Designing a minibinder against 3-oxoacyl-ACP synthase

A phenylalanine on a helix of Algoriphagus 3-oxoacyl-ACP synthase offers its ring to a 63-residue minibinder. Around it lie a mostly hydrophobic surface, an aspartate and a β-strand open to pairing. Every structure and effect here is computed, by comparing predicted interfaces, and none is measured.

Target sequence: MAIQVLSSCSIENGTVVVNGTPEYSVENEVFSDFLKSAYRHLDISYPKYFKMDKLCQLAFLGTEYLLKTNDIPFTDDEVALCFFNGRSSLDTDSKHQQLINDGTKVSPAVFVYTLPNIMMGEIAIKNKWYGENLLILRPDFNFEEWALEADLLISSGKATYCLGGWVDVFQDNYQLHLYLVEAAEIKMKLTSI

Starting binder: MPPYPFKFSVEASEEQAERILPRLKFFQEEGFPLYLDLFPLGESRDGEDRSFVLDFELYFEDF

Backbone model:
Amino acid sequence: MAIQVLSSCSIENGTVVVNGTPEYSVENEVFSDFLKSAYRHLDISYPKYFKMDKLCQLAFLGTEYLLKTNDIPFTDDEVALCFFNGRSSLDTDSKHQQLINDGTKVSPAVFVYTLPNIMMGEIAIKNKWYGENLLILRPDFNFEEWALEADLLISSGKATYCLGGWVDVFQDNYQLHLYLVEAAEIKMKLTSI
Amino acid sequence: MPPYPFKFSVEASEEQAERILPRLKFFQEEGFPLYLDLFPLGESRDGEDRSFVLDFELYFEDF
Repeated sequence: MAIQVLSSCSIENGTVVVNGTPEYSVENEVFSDFLKSAYRHLDISYPKYFKMDKLCQLAFLGTEYLLKTNDIPFTDDEVALCFFNGRSSLDTDSKHQQLINDGTKVSPAVFVYTLPNIMMGEIAIKNKWYGENLLILRPDFNFEEWALEADLLISSGKATYCLGGWVDVFQDNYQLHLYLVEAAEIKMKLTSI
Repeated sequence: MPPYPFKFSVEASEEQAERILPRLKFFQEEGFPLYLDLFPLGESRDGEDRSFVLDFELYFEDF
């Protein structure tokens, strides 16, 4: 019922905003180049990043930027992931079909990237979070609906924190809005963005 | 094999669930330990687009 936002991150149009402040911005970069330059700006070493598809890379970046400004020491089941997404698998579906058309043997390791929830898997593996992972497929993002789901996860005792929001990729169009939330100490609170 | 499975819930339209389910069943057919349930979100009254929830657990090795 009542949650508060501890940290937020948005990524679109070549700009990363954390807690309302632009932290990284480039002009006129195609999406793939932005994913490389933003990773370098984060200044972390996680070589598996370059094996991820674009959706996973975007979700990973947003999460890392969001966590960089937050020093809460999370333990393995305190964080639930709750993500909304509309078109998550389109690029990966095309790659899978192309491999089949070329006669390439399809393996479970390739198939995992056709799952729409795989971006949450990458985040959970990196952070060693073993809590709830909820994906909700919607054509558009509604913050109030997301906040209700996050509140339910926390108030039901399934998590202390919820991390998630909207992550979407289609061709060269991308958008991310992520939030880290916890139970509010005040009973009545305006929804914040 | 990691000591814990990762638990996923996916809420999707019927059309989207029909696209996702064969991908999960491929994992089962290839011998991965996978627990999978699919059920409708039962509050729809008019029989139009019903939501479905796919609950499943996956063990991720290095992928």

That phenylalanine is target F111. It faces the binder's helix, while the binder's first strand runs along target N133 to L137. Substitutions always belong to the binder, and each variant is made from the current lead, initially the starting design.

1. Problem: Would you keep S9R/E11I or drop it? Solution: Either way; predicted binding hardly shifts, so the lead stands. Both first-strand positions retain their backbone hydrogen bonds and now touch target L134. I11 gives up the salt bridge to target R138 but also removes a negative charge near target E149, and binder V10 loses target N117. Gains and losses may cancel.

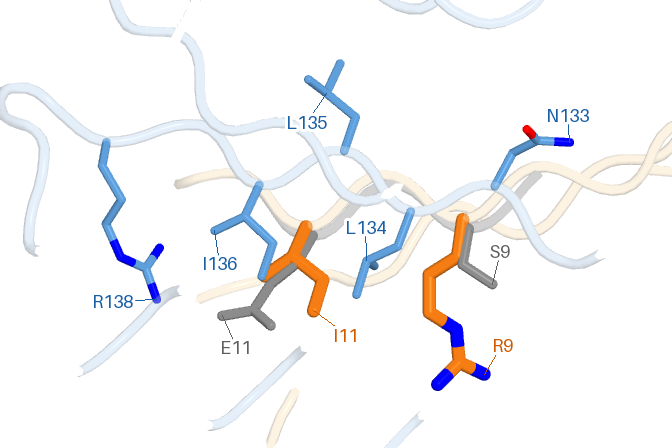
S9R and E11I beside target N133 to I136 and R138, with old side chains gray, new ones orange and target residues blue. Each close-up shows one of several predicted models, with close polar atoms joined by dashes; only those that persist from model to model count as bonds in the text.

2. Problem: How does Y4F/F6Y/F26R/F56H compare with the current lead? Solution: It probably underperforms badly, and yields no reliable pose. In the lead, binder Y4 and F6 meet target Y130, F26 meets target F111, and F56 meets target N117. Adding polarity at 6, 26 and 56 may spoil these contacts, but no single substitution can be blamed.

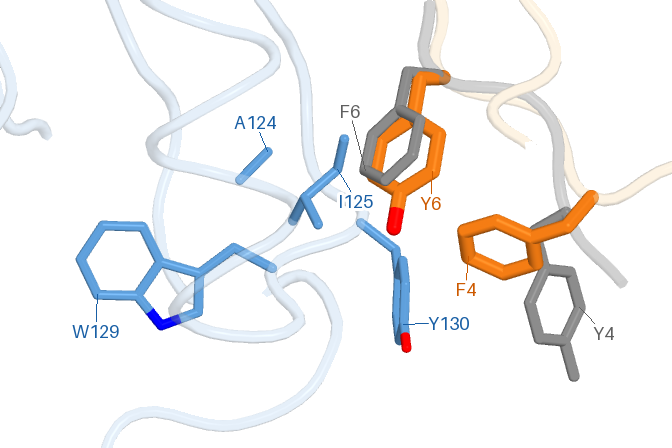
Y4F and F6Y near target A124, I125, W129 and Y130.

3. Problem: How does binding shift, if at all, with Q16E/R23Q? Solution: It is predicted to fall sharply, with no trustworthy complex. On the binder's helix, R23 forms a salt bridge with target D93 and a hydrogen bond to the target's T114 backbone. Glutamine cannot supply that charge, while E16 would put an acid beside hydrophobic target L137. Either could hurt.

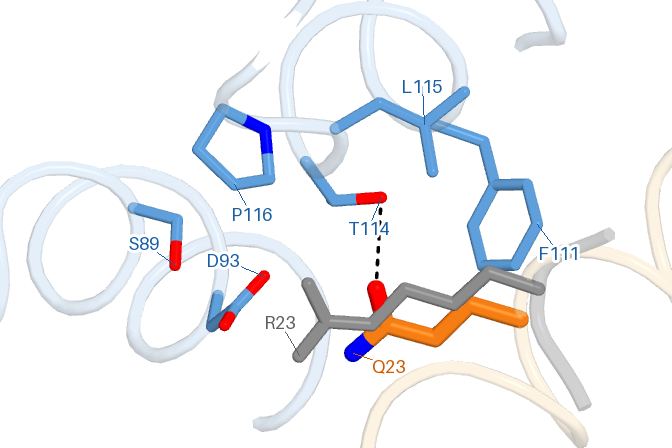
R23Q near target D93, F111 and T114.

4. Problem: Would you keep E11A/I20V? Solution: Drop it; predicted binding suffers greatly and the pose is uncertain. Binder E11 lies against target I136, and helix residue I20 against target P116. Variant 1 tolerates losing the glutamate's charge, so the likelier trouble is that shorter side chains leave these surfaces uncovered.

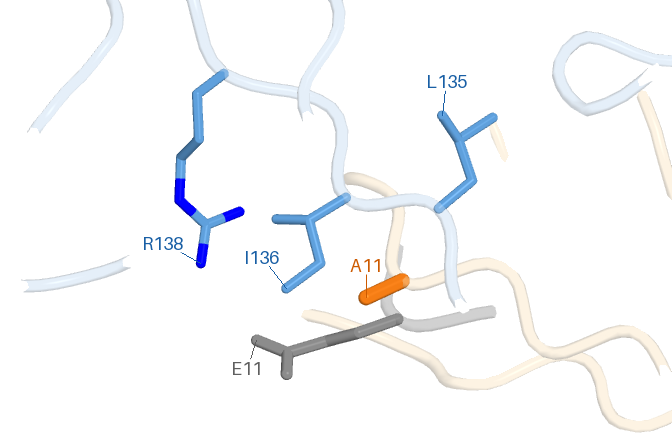
E11A beside target L135, I136 and R138.

5. Problem: How does F6L/F27Q/F56S/F63Y measure up to the current lead? Solution: It probably falls far short, and cannot be placed with confidence. Binder F27 normally covers target F111, V112 and L115, a greasy patch ill suited to glutamine. Serine also removes the ring beside target N117, and tyrosine adds a hydroxyl near target V112, so the cause stays open.

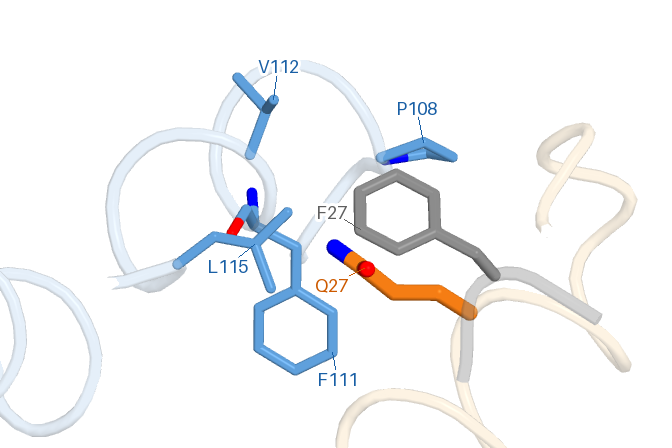
F27Q, laid onto the earlier design's pose, near target P108, F111, V112 and L115.

6. Problem: Does binding shift with F6M/K7R/S9K/F27N? Solution: It shifts far downward in the prediction, leaving no dependable pose. Binder positions 7 and 9 bond to the target strand through their backbones, which the new residues could still do. A polar amide replacing the ring at 27 is again a suspect, though methionine against target I125 and Y130 may also matter.

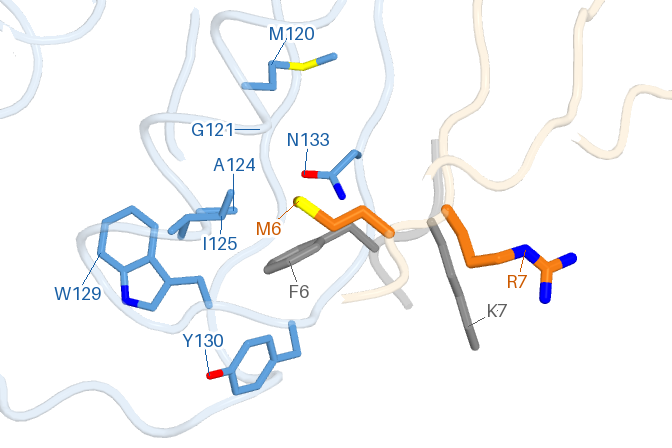
F6M and K7R near target A124, I125, Y130 and N133.

7. Problem: Is F6L/R23K one to keep or drop? Solution: Either way; predicted binding is about level, and the lead is unchanged. L6 holds the old ring's contacts and adds target G121. K23 preserves the bonds to target D93 and T114, and its aliphatic stem reaches target F111 and L115. Perhaps offsetting this, binder K7 loses its backbone pairing with target N133, and binder A12 loses target L137.

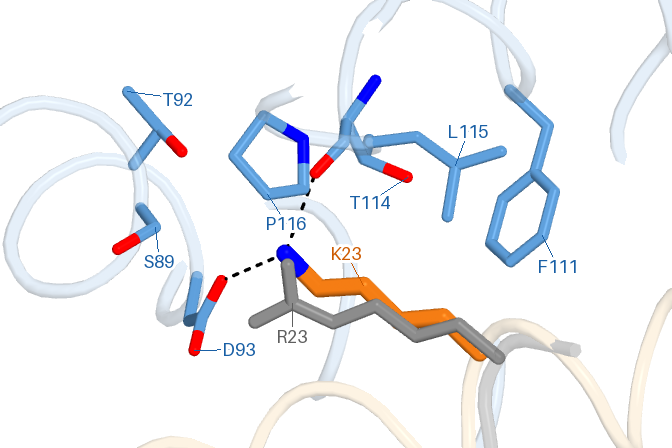
R23K near target D93, F111, T114 and L115.

8. Problem: How does F8Y/V10A/R23S/F63W fare against the current lead? Solution: It probably does far worse, with no convincing pose. Binder F8 nestles against target N117, M120, G121 and N133, where a hydroxyl may not fit. Alanine shortens the reach to target L135, serine forfeits the salt bridge to target D93, and tryptophan adds bulk by target V112. Their shares cannot be separated.

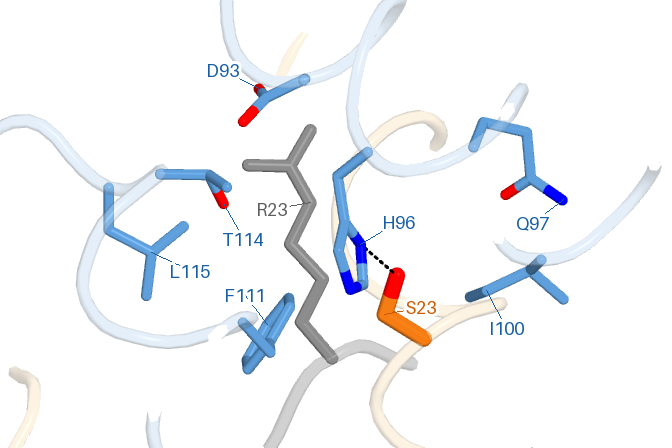
R23S near target D93, F111, T114 and L115.

9. Problem: Which way, if any, does F8M/F26H/F27Q/F60M move binding? Solution: Steeply downward, by prediction, and the pose is unresolved. Four binder phenylalanines go at once: F8 by target G121, F26 and F27 by target F111, and F60 by target V112, I118 and I125. Making both helix positions polar plausibly deprives target F111 of its hydrophobic cover.

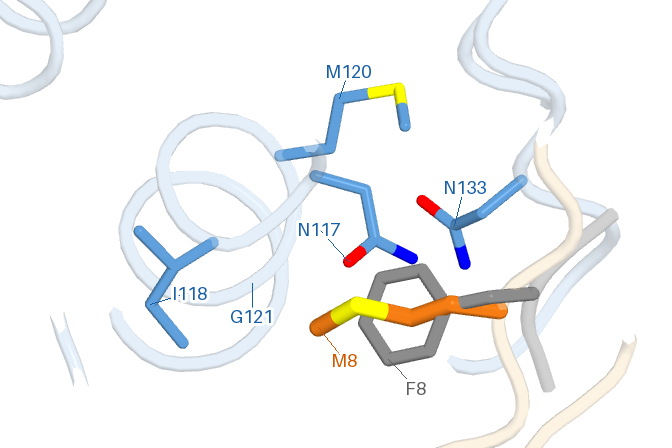
F8M near target N117, M120, G121 and N133.

10. Problem: Would you keep R23K/F27L/E30M/F60A or drop it? Solution: Keep it; predicted binding improves, and it becomes the current lead. K23 retains its polar bonds and adds target F111 and L115. L27 still covers target F111 and V112, suggesting that a nonpolar side chain suffices there. M30 reaches target P108, where glutamate had no steady partner. A60 surrenders the ring's contacts, while binder F63 gains target G121. The credit belongs to the set.

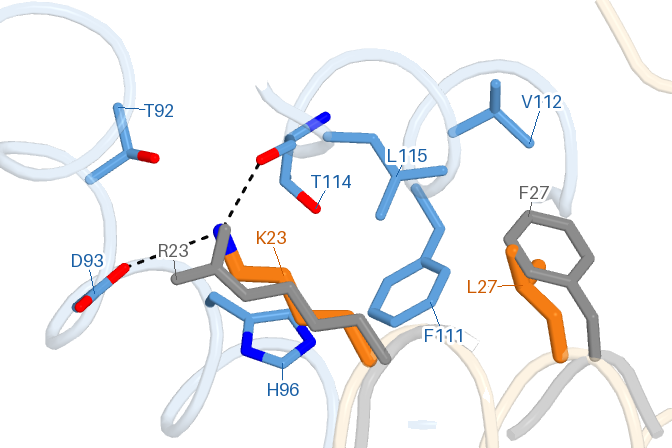
R23K and F27L near target D93, F111, V112, T114 and L115.

11. Problem: How does E11Y/F26M compare with the current lead? Solution: It probably underperforms, so the lead stays. Y11 keeps the strand pairing and touches target L134 and I136, but loses the salt bridge to target R138, much as I11 does in variant 1. M26 still meets target F111, now joined by binder M30. The contacts do not explain the decline; tyrosine's bulk or the missing ring at 26 could be responsible.

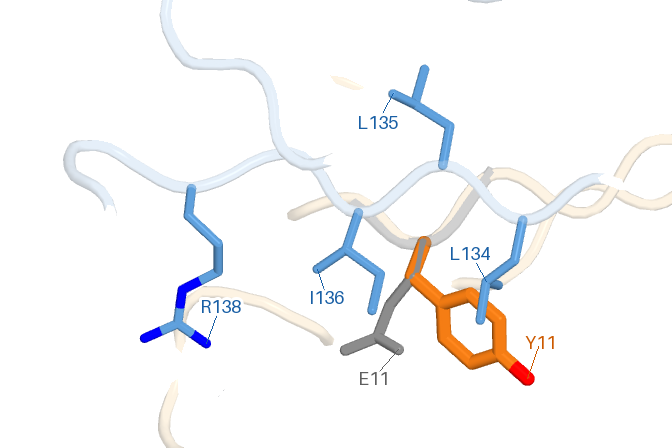
E11Y beside target L134, L135, I136 and R138.

12. Problem: How does binding shift, if at all, with F26I/F56S? Solution: Predicted binding drops heavily, and no reliable pose emerges. Isoleucine is hydrophobic but lacks a flat face for target F111. Serine removes the ring that the binder's third strand sets against target N117, and might also weaken the fold. Neither is tested alone.

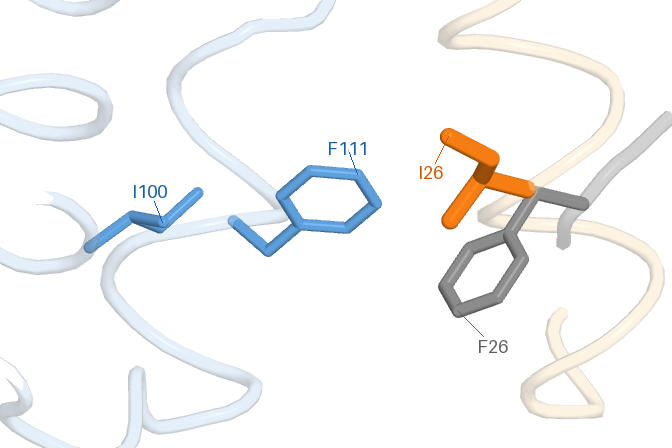
F26I near target I100 and F111.

13. Problem: Would you keep E11I/R19K? Solution: Either way; modelled binding stays about the same, and neither substitution is carried forward. I11 again trades the salt bridge to target R138 for contact with target L134. On the binder's helix, R19 bridges to target D93, whereas K19 only grazes it. These salt bridges appear dispensable, at least in this combination.

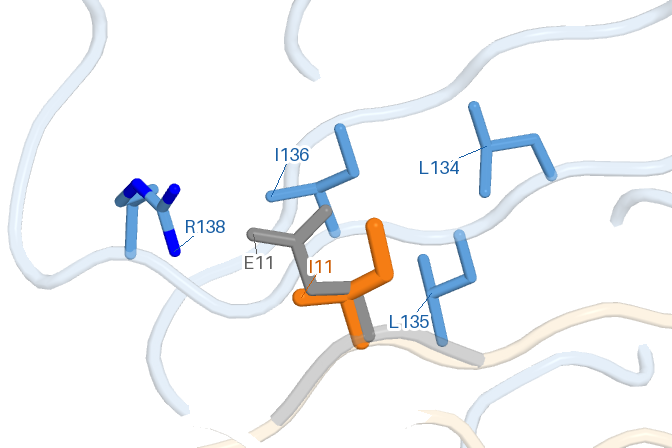
E11I beside target L134, L135, I136 and R138.

14. Problem: How does F6L/S9R stand against the current lead? Solution: It probably outperforms the lead, and replaces it. L6 exchanges target A124 for G121 while holding I125 and Y130, and R9 adds target L134. Binder F63 gains target E122 and a backbone hydrogen bond to target K48, although binder K7 loses its salt bridge to target E132 and its backbone pairing with target N133. Both substitutions appear earlier in neutral variants, so their value seems to depend on context.

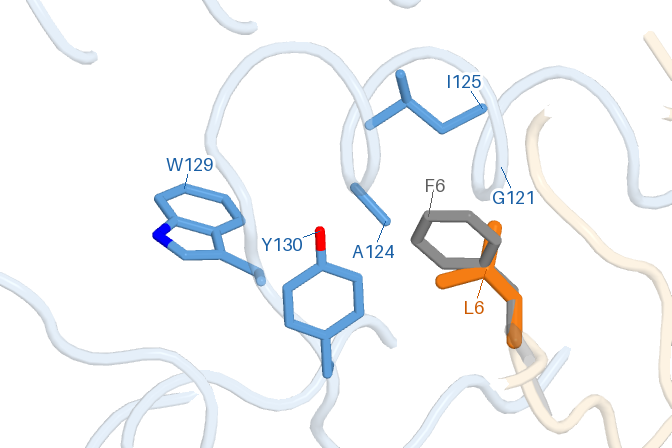
F6L near target G121, A124, I125 and Y130.

15. Problem: Does F8I/V10F/R19W/F63Y shift binding? Solution: It shifts far downward in the prediction, with no credible pose. Binder F63 now sits among target V112, I118, G121, E122 and I125, possibly too snugly for a hydroxyl. Swapping large and small side chains at 8 and 10 may disturb the fit around target N117, and W19 cannot form a salt bridge with target D93.

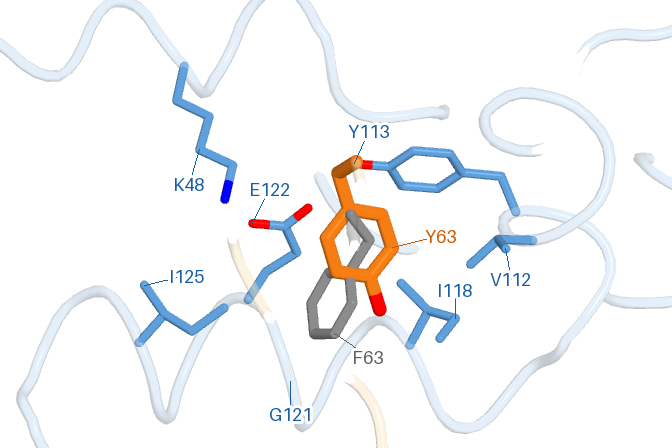
F63Y among target K48, V112, I118, G121, E122 and I125.

16. Problem: Keep or drop L6M/A12R/L24F/F26H? Solution: Drop it; predicted binding suffers severely and the placement is uncertain. Larger side chains replace binder A12, beside target L137, and binder L24, beside target L115, and may crowd both. Position 6 loses its branched shape, and target F111 again faces a more polar ring. Any of these could contribute.

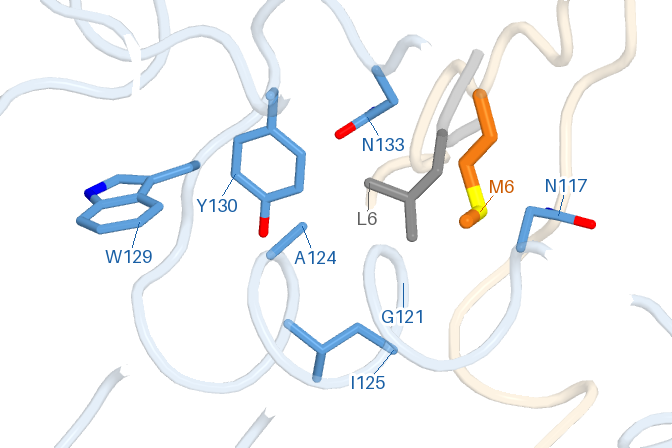
L6M, laid onto the earlier design's pose, near target G121, I125 and Y130.

17. Problem: How does Y4F/F32L compare with the current lead? Solution: It probably outperforms the lead, and is kept. Both positions lie in binder loops. F4 stays against target Y130, so the hydroxyl seems unnecessary. F32 only brushes target V112, whereas L32 settles against target P108. Binder P2 also gains target Y130, and binder V10 gains target L137. Better nonpolar fit is a plausible reason, though neither substitution is isolated.

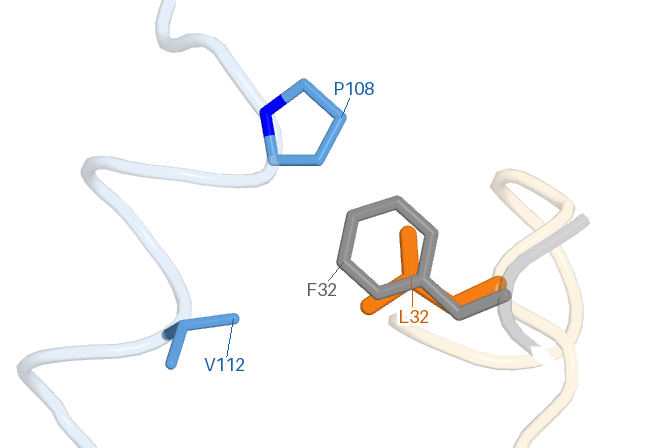
F32L near target P108 and V112.

Variant 17 is the best design overall. It carries Y4F/F6L/S9R/R23K/F27L/E30M/F32L/F60A and is predicted to bind far better than the start, with a confidently modelled interface.

Final binder: MPPFPLKFRVEASEEQAERILPKLKFLQEMGLPLYLDLFPLGESRDGEDRSFVLDFELYAEDF

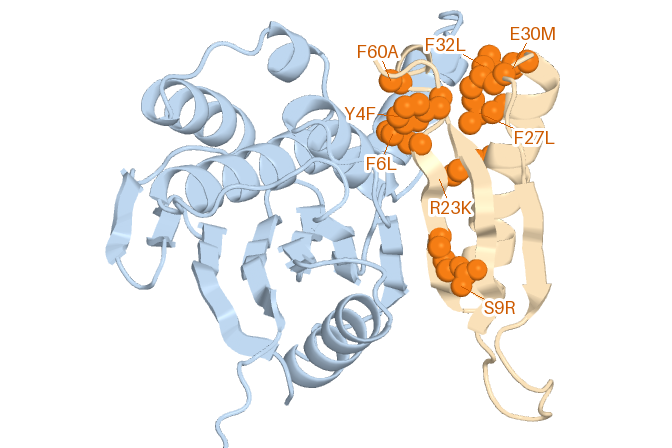
The final complex, with the target pale blue, the binder pale orange and side chains that differ from the start as orange spheres.

What does this target want? The predictions favor a binder strand whose backbone pairs with target N133, L135 and L137, with phenylalanine at binder position 8 by target G121 and valine at 10. Position 11 accepts glutamate or isoleucine. Nonpolar residues at 4 and 6 cover target Y130.

On the binder's helix, they favor arginine or lysine at 23, reaching target D93 and the T114 backbone. Hydrophobic side chains should surround it: I20 for target P116, L24 for target L115, and F26 and L27 for target F111. Binder M30 and L32 extend this cover to target P108, while F56 meets target N117 and F63 fills the patch around target I118. Position 60 can be small.

The predictions argue against polar residues at 27, losing the charge at 23, and replacing phenylalanine at 8, 26, 56 or 63. Every such variant fares worse, but each carries other substitutions too, so these cautions remain inferences.